# Mutating a helical minibinder against a Bacillota DUF86 protein

The starting design is a 67-residue minibinder whose two helices, joined by a short loop, lie against a helical face of a DUF86 domain-containing protein from Bacillota. All structures and outcomes here are model predictions, not experimental results.

Target sequence: MELAWIIEHGLQLSIQVVLDIGTHILAEEGIIVDEYSNIFGELAELGVLPEKFARDISGMSGFRNILVHEYGKVDMEKVADIMNHHLNDFRQYARYIVKYLGWSF

Starting design: MEEKLEEEIKEIAKELKKQIEEYEEFLKNNGGSDDDVVVRLVELIAIIDTMEELYKLIKELKKLKKN

Predicted structure:
Amino acid sequence: MELAWIIEHGLQLSIQVVLDIGTHILAEEGIIVDEYSNIFGELAELGVLPEKFARDISGMSGFRNILVHEYGKVDMEKVADIMNHHLNDFRQYARYIVKYLGWSF
Amino acid sequence: MEEKLEEEIKEIAKELKKQIEEYEEFLKNNGGSDDDVVVRLVELIAIIDTMEELYKLIKELKKLKKN
Repeated sequence: MELAWIIEHGLQLSIQVVLDIGTHILAEEGIIVDEYSNIFGELAELGVLPEKFARDISGMSGFRNILVHEYGKVDMEKVADIMNHHLNDFRQYARYIVKYLGWSF
Repeated sequence: MEEKLEEEIKEIAKELKKQIEEYEEFLKNNGGSDDDVVVRLVELIAIIDTMEELYKLIKELKKLKKN
């Protein structure tokens, strides 16, 4: 179904944005990670993310690969899981990044 | 009814596609510079909000079609 594919694409892009922002912040602090899986732990070491939150979302880099099955088929159960249970992780991540960058509200 | 909901779903799906395309175009033009992190966060949240709205409407349509 075309609607499921557009949502899946949006999720993949959202995950990539999270990883790219994390990598960018680490690079600005002189930290180069050799694997995407290390991004959230390094952000926690800098105090950008709380340690528990970083652990809770540590699997996000793997979600990108899980969404695209080997034959290019979308794993709709995983899409539904993320849409129902994990969208606020993206919002909370953004809040921590904004706070780190010095945007006080 | 179902027809109005289906039209709304199509409109939101078009908006999501546009947001994705605009963000992808932004990446080509801005290369991930330091000053762009805030813009990336704004686009991320817009995409998340639009996806959440679309997903909720799709679920609502499925409930209506079961009846």

The binder's first helix lays Ile9, Leu16, Ile20 and Tyr23 along the target from Leu3 to Val17, and its loop hydrogen-bonds to target His24. The second helix presents Val37, Leu41, Leu44, Ile48 and Met51 to a largely hydrophobic surface that includes target Leu11, Ile21, Phe90 and Leu101. Alongside, binder Asp49 and Glu52 form salt bridges with target Arg91.

Each step mutates the working design, meaning the best design so far.

## Step 1: R40Y/D49Y

The binder bearing R40Y/D49Y is predicted to stick to the target far worse than the starting design. Arg40 originally rests against target Ile21, and Asp49 pairs with target Arg91. The variant cannot be placed reliably, so its contacts are unknown, though one or both rings may be too bulky.

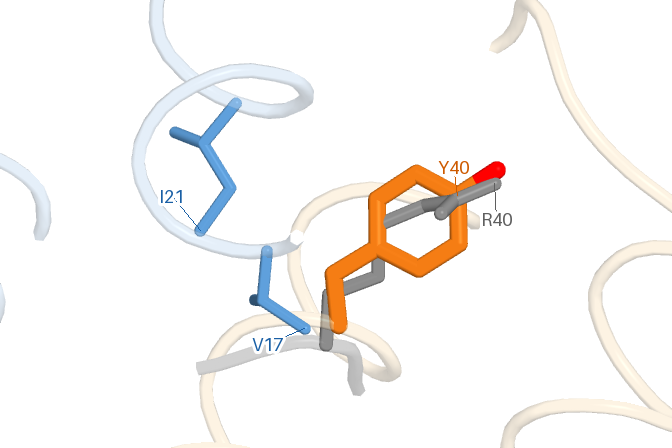
R40Y near target Val17 and Ile21, with the old side chain gray, the new one orange and target residues blue. These views use one predicted model apiece and draw its polar contacts as dashes; some don't hold up in repeat predictions, and the text doesn't count them.

## Step 2: G32F/D34E/L44M

With G32F/D34E/L44M, binding is expected to improve, and this becomes the working design. Phe32 keeps the backbone hydrogen bond to target His24 and adds a ring against Asp20, Ile21 and His24. Glu34 meets target Leu101, giving up the aspartate's bond to His24 but escaping the like charge of target Glu28. Met44 retains target Ser14 and Val17 and reaches on to Val18 and Phe90. Broader packing plausibly outweighs the contacts that binder Val37 and Ile48 lose, but no single mutation can take the credit.

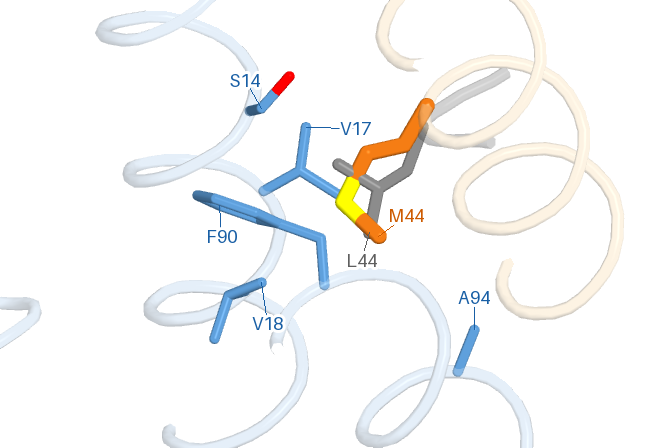
L44M among target Ser14, Val17, Val18 and Phe90.

## Step 3: I48M/L54A

The computed verdict on I48M/L54A is strongly destabilizing for binding, and the pair is dropped. Met48 touches target Leu87 and Phe90 as isoleucine does, while position 54 shifts from target Ile7 to Leu3. Far away, binder Phe32 loses its backbone hydrogen bond, suggesting that the whole binder sits differently.

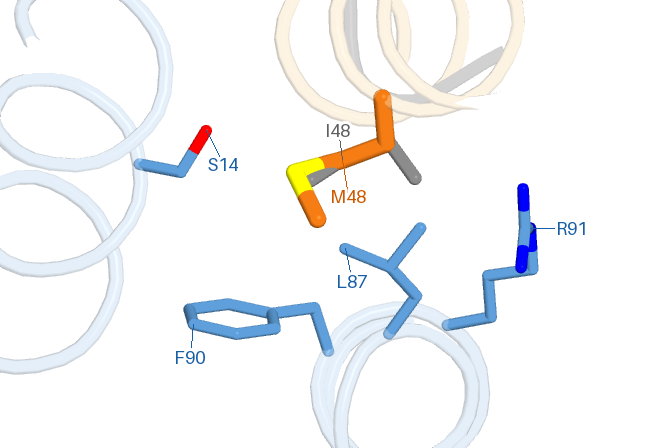
I48M beside target Leu87, Phe90 and Arg91.

## Step 4: L16W/Y23V/F32N

The L16W/Y23V/F32N binder is modelled as holding far less well than the working design. Trp16 stays on target Ile6, but Val23 no longer reaches target Leu13 and Val17. Asn32 keeps target His24 while releasing Asp20 and Ile21. Lost aromatic packing may be the cost, despite gains such as a salt bridge from binder Arg40 to target Asp20.

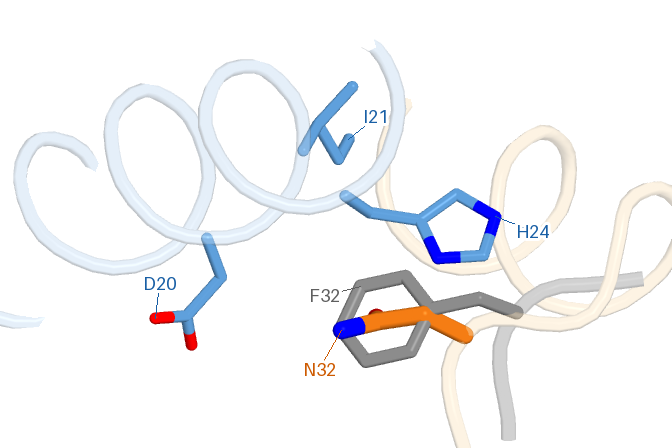
F32N beside target Asp20, Ile21 and His24.

## Step 5: R40Q/Y55I

Making R40Q/Y55I is expected to compromise binding severely, so neither is kept. Gln40 only grazes target Val17 and Ile21, whereas arginine lies against Ile21, and binder Phe32 loses its hydrogen bond. Ile55 keeps target Met83 and adds Ile7. These mixed changes do not readily explain so large a drop.

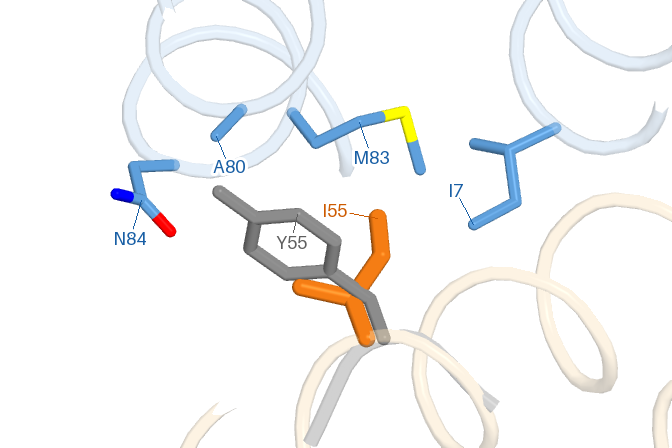
Y55I near target Ile7, Ala80, Met83 and Asn84.

## Step 6: E8M/M51A

For E8M/M51A, the predicted verdict is roughly neutral, and the working design stands. Position 8 has no lasting target contact in either form. Ala51 gives up methionine's packing against target Ile7, Gly10 and Leu11, but binder Leu16, Ile47 and Ile48 gain contacts nearby, which may compensate.

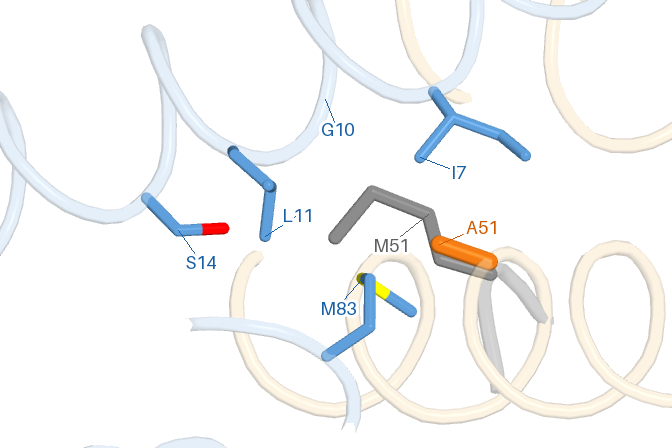
M51A facing target Ile7, Gly10, Leu11 and Met83.

## Step 7: I47H/M51S/E52Y

The binder carrying I47H/M51S/E52Y is predicted to stick far worse than the working design. Beforehand, Ile47 skims target Gly10, Leu13 and Ser14, Met51 covers the target's Leu11 patch, and Glu52 bridges to target Arg91. No dependable bound arrangement emerges afterwards. Losing the acid or adding polar groups to a hydrophobic face could be responsible.

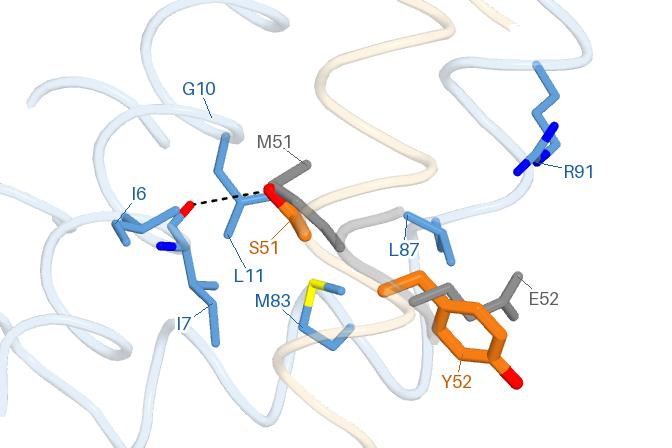
M51S/E52Y near target Ile7, Leu11, Leu87 and Arg91.

## Step 8: E15K/R40Q/Y55W

E15K/R40Q/Y55W is expected to leave binding about the same and is not adopted. Position 15 stays off the interface, Gln40 again makes only glancing contact, and the loop's hydrogen bond is lost. Trp55 spreads from target Met83 to Ile7, Ala80 and Asn84, hydrogen-bonding to the last. Since step 5 shares R40Q, position 55 seems to suit a broad ring better than a beta-branched side chain.

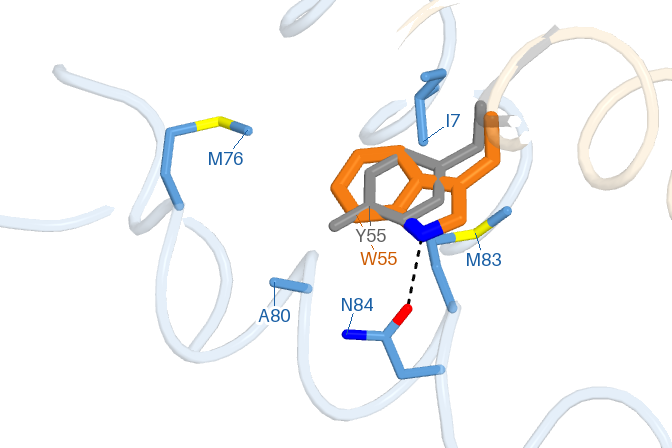
Y55W against target Ile7, Ala80, Met83 and Asn84.

## Step 9: I9V/I48Y

The modelled effect of I9V/I48Y on binding is strongly destabilizing, and both are set aside. In the working design, Ile9 meets target Leu3 and Ile48 nestles against target Leu87 and Phe90. The variant has no trustworthy placement. A large, polar-tipped ring may crowd the latter site, although the shorter Val9 could contribute.

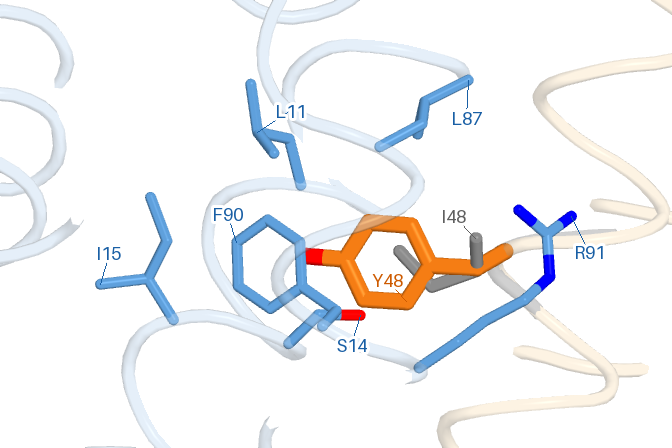
I48Y among target Leu11, Ser14, Leu87 and Phe90.

## Step 10: E24S/L54P

With E24S/L54P, the binder is predicted to hold far more weakly than the working design. Ser24 loses glutamate's hydrogen bond to target His9 and scarcely reaches Leu13. Pro54 exchanges target Ile7 for Leu3, and binder Phe32 and Arg40 both leave target Ile21. Proline lacks a backbone amide hydrogen and may distort the second helix.

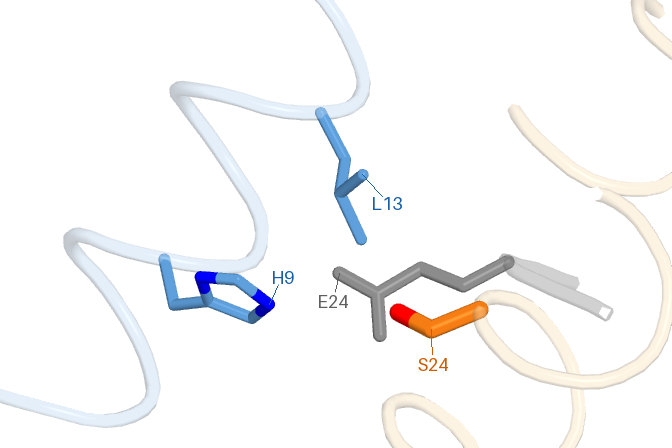
E24S beside target His9 and Leu13.

## Step 11: I9S/E52K

Introducing I9S/E52K is expected to impair binding greatly, so the working design stays. Ser9 lets go of target Leu3. Lys52 still lies against target Leu87, but replaces the salt bridge to Arg91 with a like charge. Either change could account for the result.

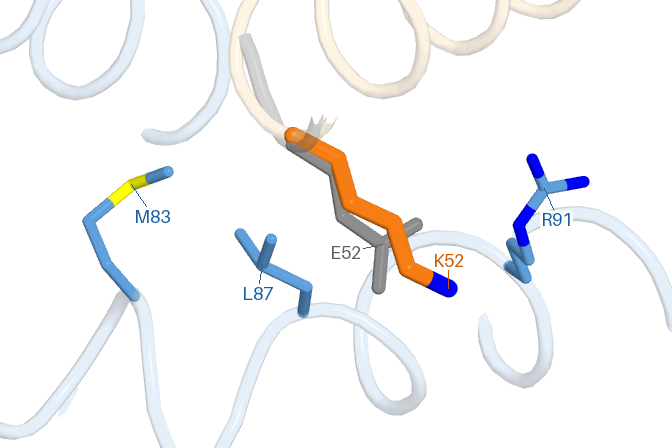
E52K near target Met83, Leu87 and Arg91.

## Step 12: Y23H/V37I

The computed verdict on Y23H/V37I is stabilizing for binding, and both join the working design. His23 covers target Leu13 and Val17 just as tyrosine does, and Ile37 keeps valine's partners, target Ile21 and Leu101. The unchanged contacts do not explain the gain, though isoleucine's extra carbon might give a closer fit.

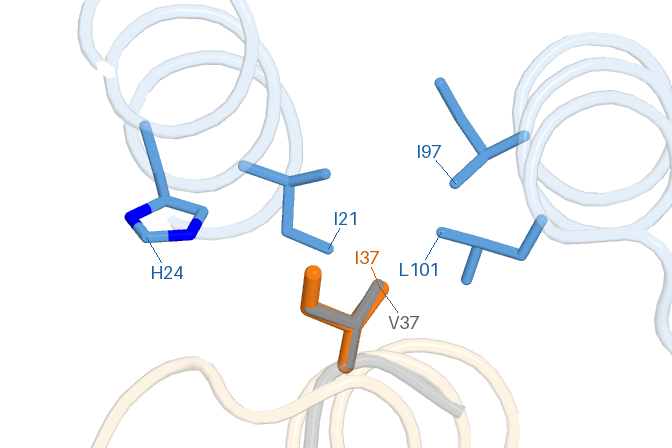
V37I among target Ile21, His24, Ile97 and Leu101.

## Step 13: F32Y/M51G

The F32Y/M51G binder is predicted to stick about as well as the working design, which is retained. Tyr32 reproduces phenylalanine's contacts, consistent with the ring being what matters. Gly51 abandons target Ile7, Gly10 and Leu11, while binder Ile48 gains target Ser14 and binder Tyr55 bonds to target Asn84. Again, Met51 looks dispensable.

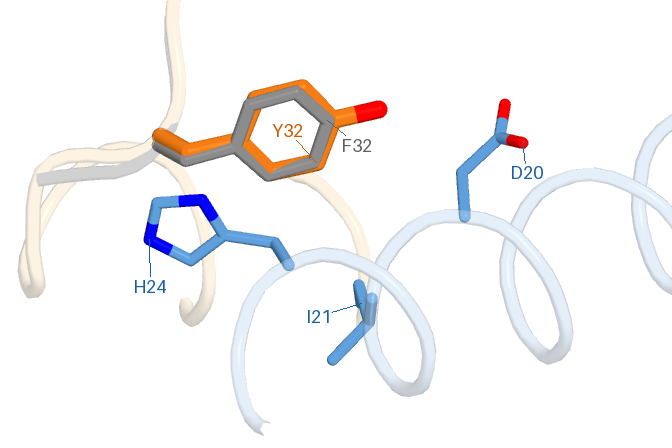
F32Y against target Asp20, Ile21 and His24.

## Step 14: I37T/R40A/E52K

With I37T/R40A/E52K, binding is expected to suffer badly, and none is kept. Thr37 preserves contact with target Ile21 and Leu101 but brings a hydroxyl to that hydrophobic patch. Ala40 falls short of target Ile21, and Lys52 again forfeits the bridge to target Arg91. The recurring charge reversal is a suspect, but it is not isolated.

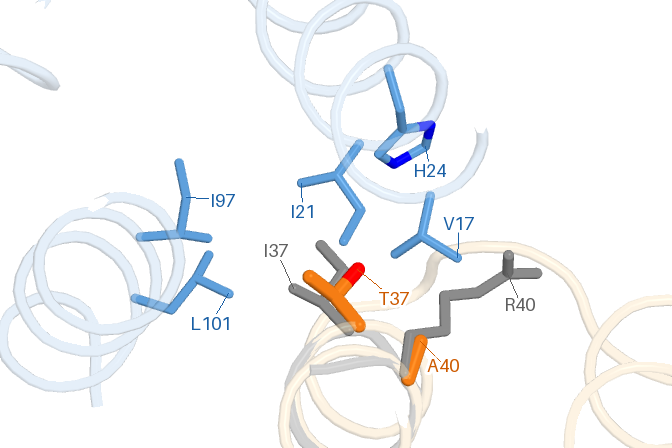
I37T/R40A near target Val17, Ile21 and Leu101.

## Step 15: M1S/K66A

M1S/K66A is modelled as stabilizing for binding and is carried forward. These positions lie at opposite ends of the binder's sequence, and neither engages the target steadily before or after. The contacts offer no explanation.

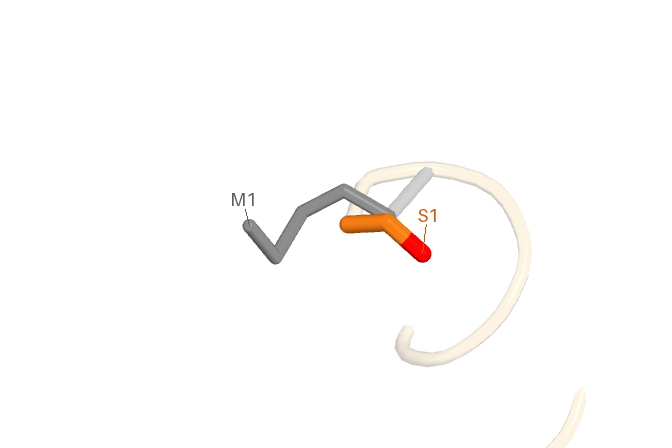
M1S, with no target residue close enough to be drawn.

## Step 16: D49Q/M51V

The binder bearing D49Q/M51V is predicted to hold about as well as the working design and is not adopted. Gln49 loses the salt bridge to target Arg91, suggesting that this acid is optional while binder Glu52 remains. Val51 keeps target Leu11 and trades Ile7 and Gly10 for Met83. Binder Lys59 also loses its bond to target Asn84.

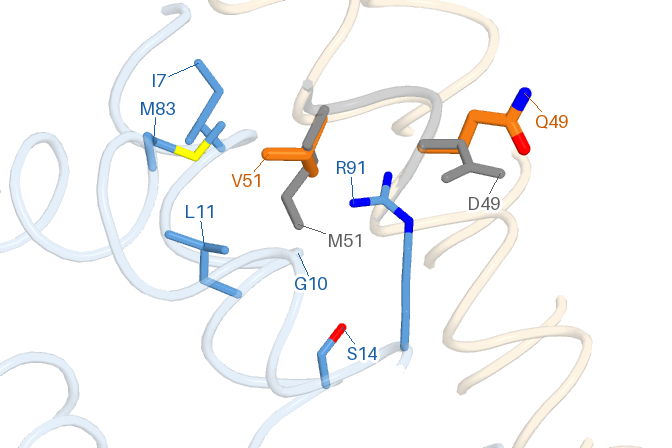
D49Q/M51V near target Ile7, Leu11, Met83 and Arg91.

## Step 17: L41F/E52K

Making L41F/E52K is expected to weaken binding sharply, so it is discarded. Phe41 adds target Val17, Tyr93 and Val98 to leucine's contacts, but binder Glu34, Met44 and Ile45 lose some packing. The ring may displace its neighbors, and Lys52 once more cannot pair with target Arg91.

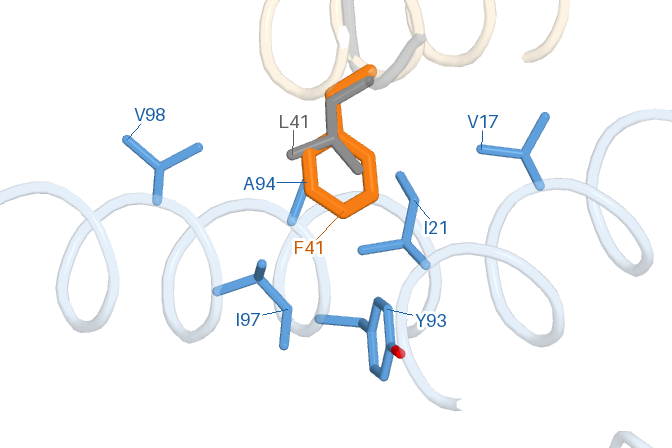
L41F among target Val17, Ile21, Tyr93, Ala94, Ile97 and Val98.

## Step 18: M44V/Y55M

The predicted verdict on M44V/Y55M is destabilizing for binding, and the working design stands. Val44 keeps target Ser14 and Val17 but no longer reaches Val18 and Phe90. Met55 retains target Met83 and adds Ile7, while binder Ile9 leaves target Leu3. Shorter reach at 44 and the missing ring at 55 are both plausible costs.

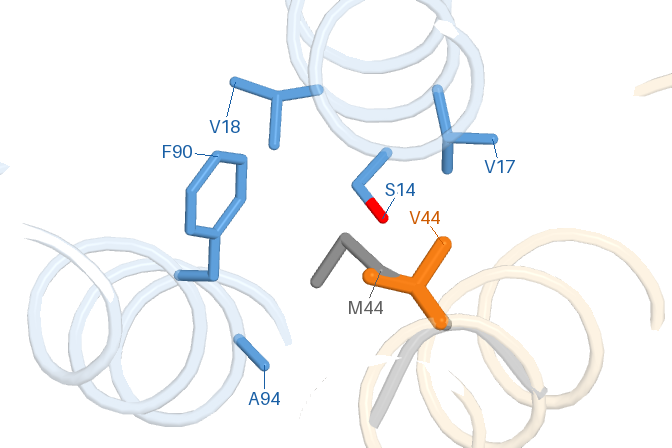
M44V beside target Ser14, Val17, Val18 and Phe90.

## The design with M1S/Y23H/G32F/D34E/V37I/L44M/K66A

The best design combines steps 2, 12 and 15. It is predicted to bind far better than the start, with a confidently modelled interface.

Final sequence: SEEKLEEEIKEIAKELKKQIEEHEEFLKNNGFSEDDIVVRLVEMIAIIDTMEELYKLIKELKKLKAN

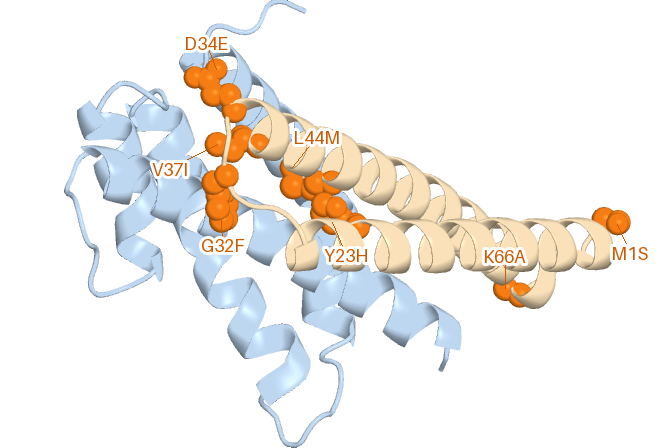
The whole final complex, with the target pale blue, the binder pale orange and side chains that differ from the start as orange spheres.

## What this target wants from a binder

The predictions favor an aliphatic ridge on the binder's second helix: Ile37 and Leu41 against target Ile21, a long Met44 reaching target Val18 and Phe90, Ile48 on target Leu87 and Phe90, and Leu54 on target Ile7. Around it they favor rings, with histidine or tyrosine at 23, phenylalanine or tyrosine at 32, and tyrosine or tryptophan at 55. They also favor keeping Glu52 opposite target Arg91, Ile9 on target Leu3 and Glu24 by target His9. Binder position 51 tolerates smaller residues, and 49 accepts glutamine.

The disfavored variants carry lysine at 52, tyrosine or methionine at 48, tyrosines at both 40 and 49, alanine or proline at 54, shorter side chains at 9 or 44, or no ring at 23, 32 or 55. Because every step changes several residues, each of these preferences remains an inference.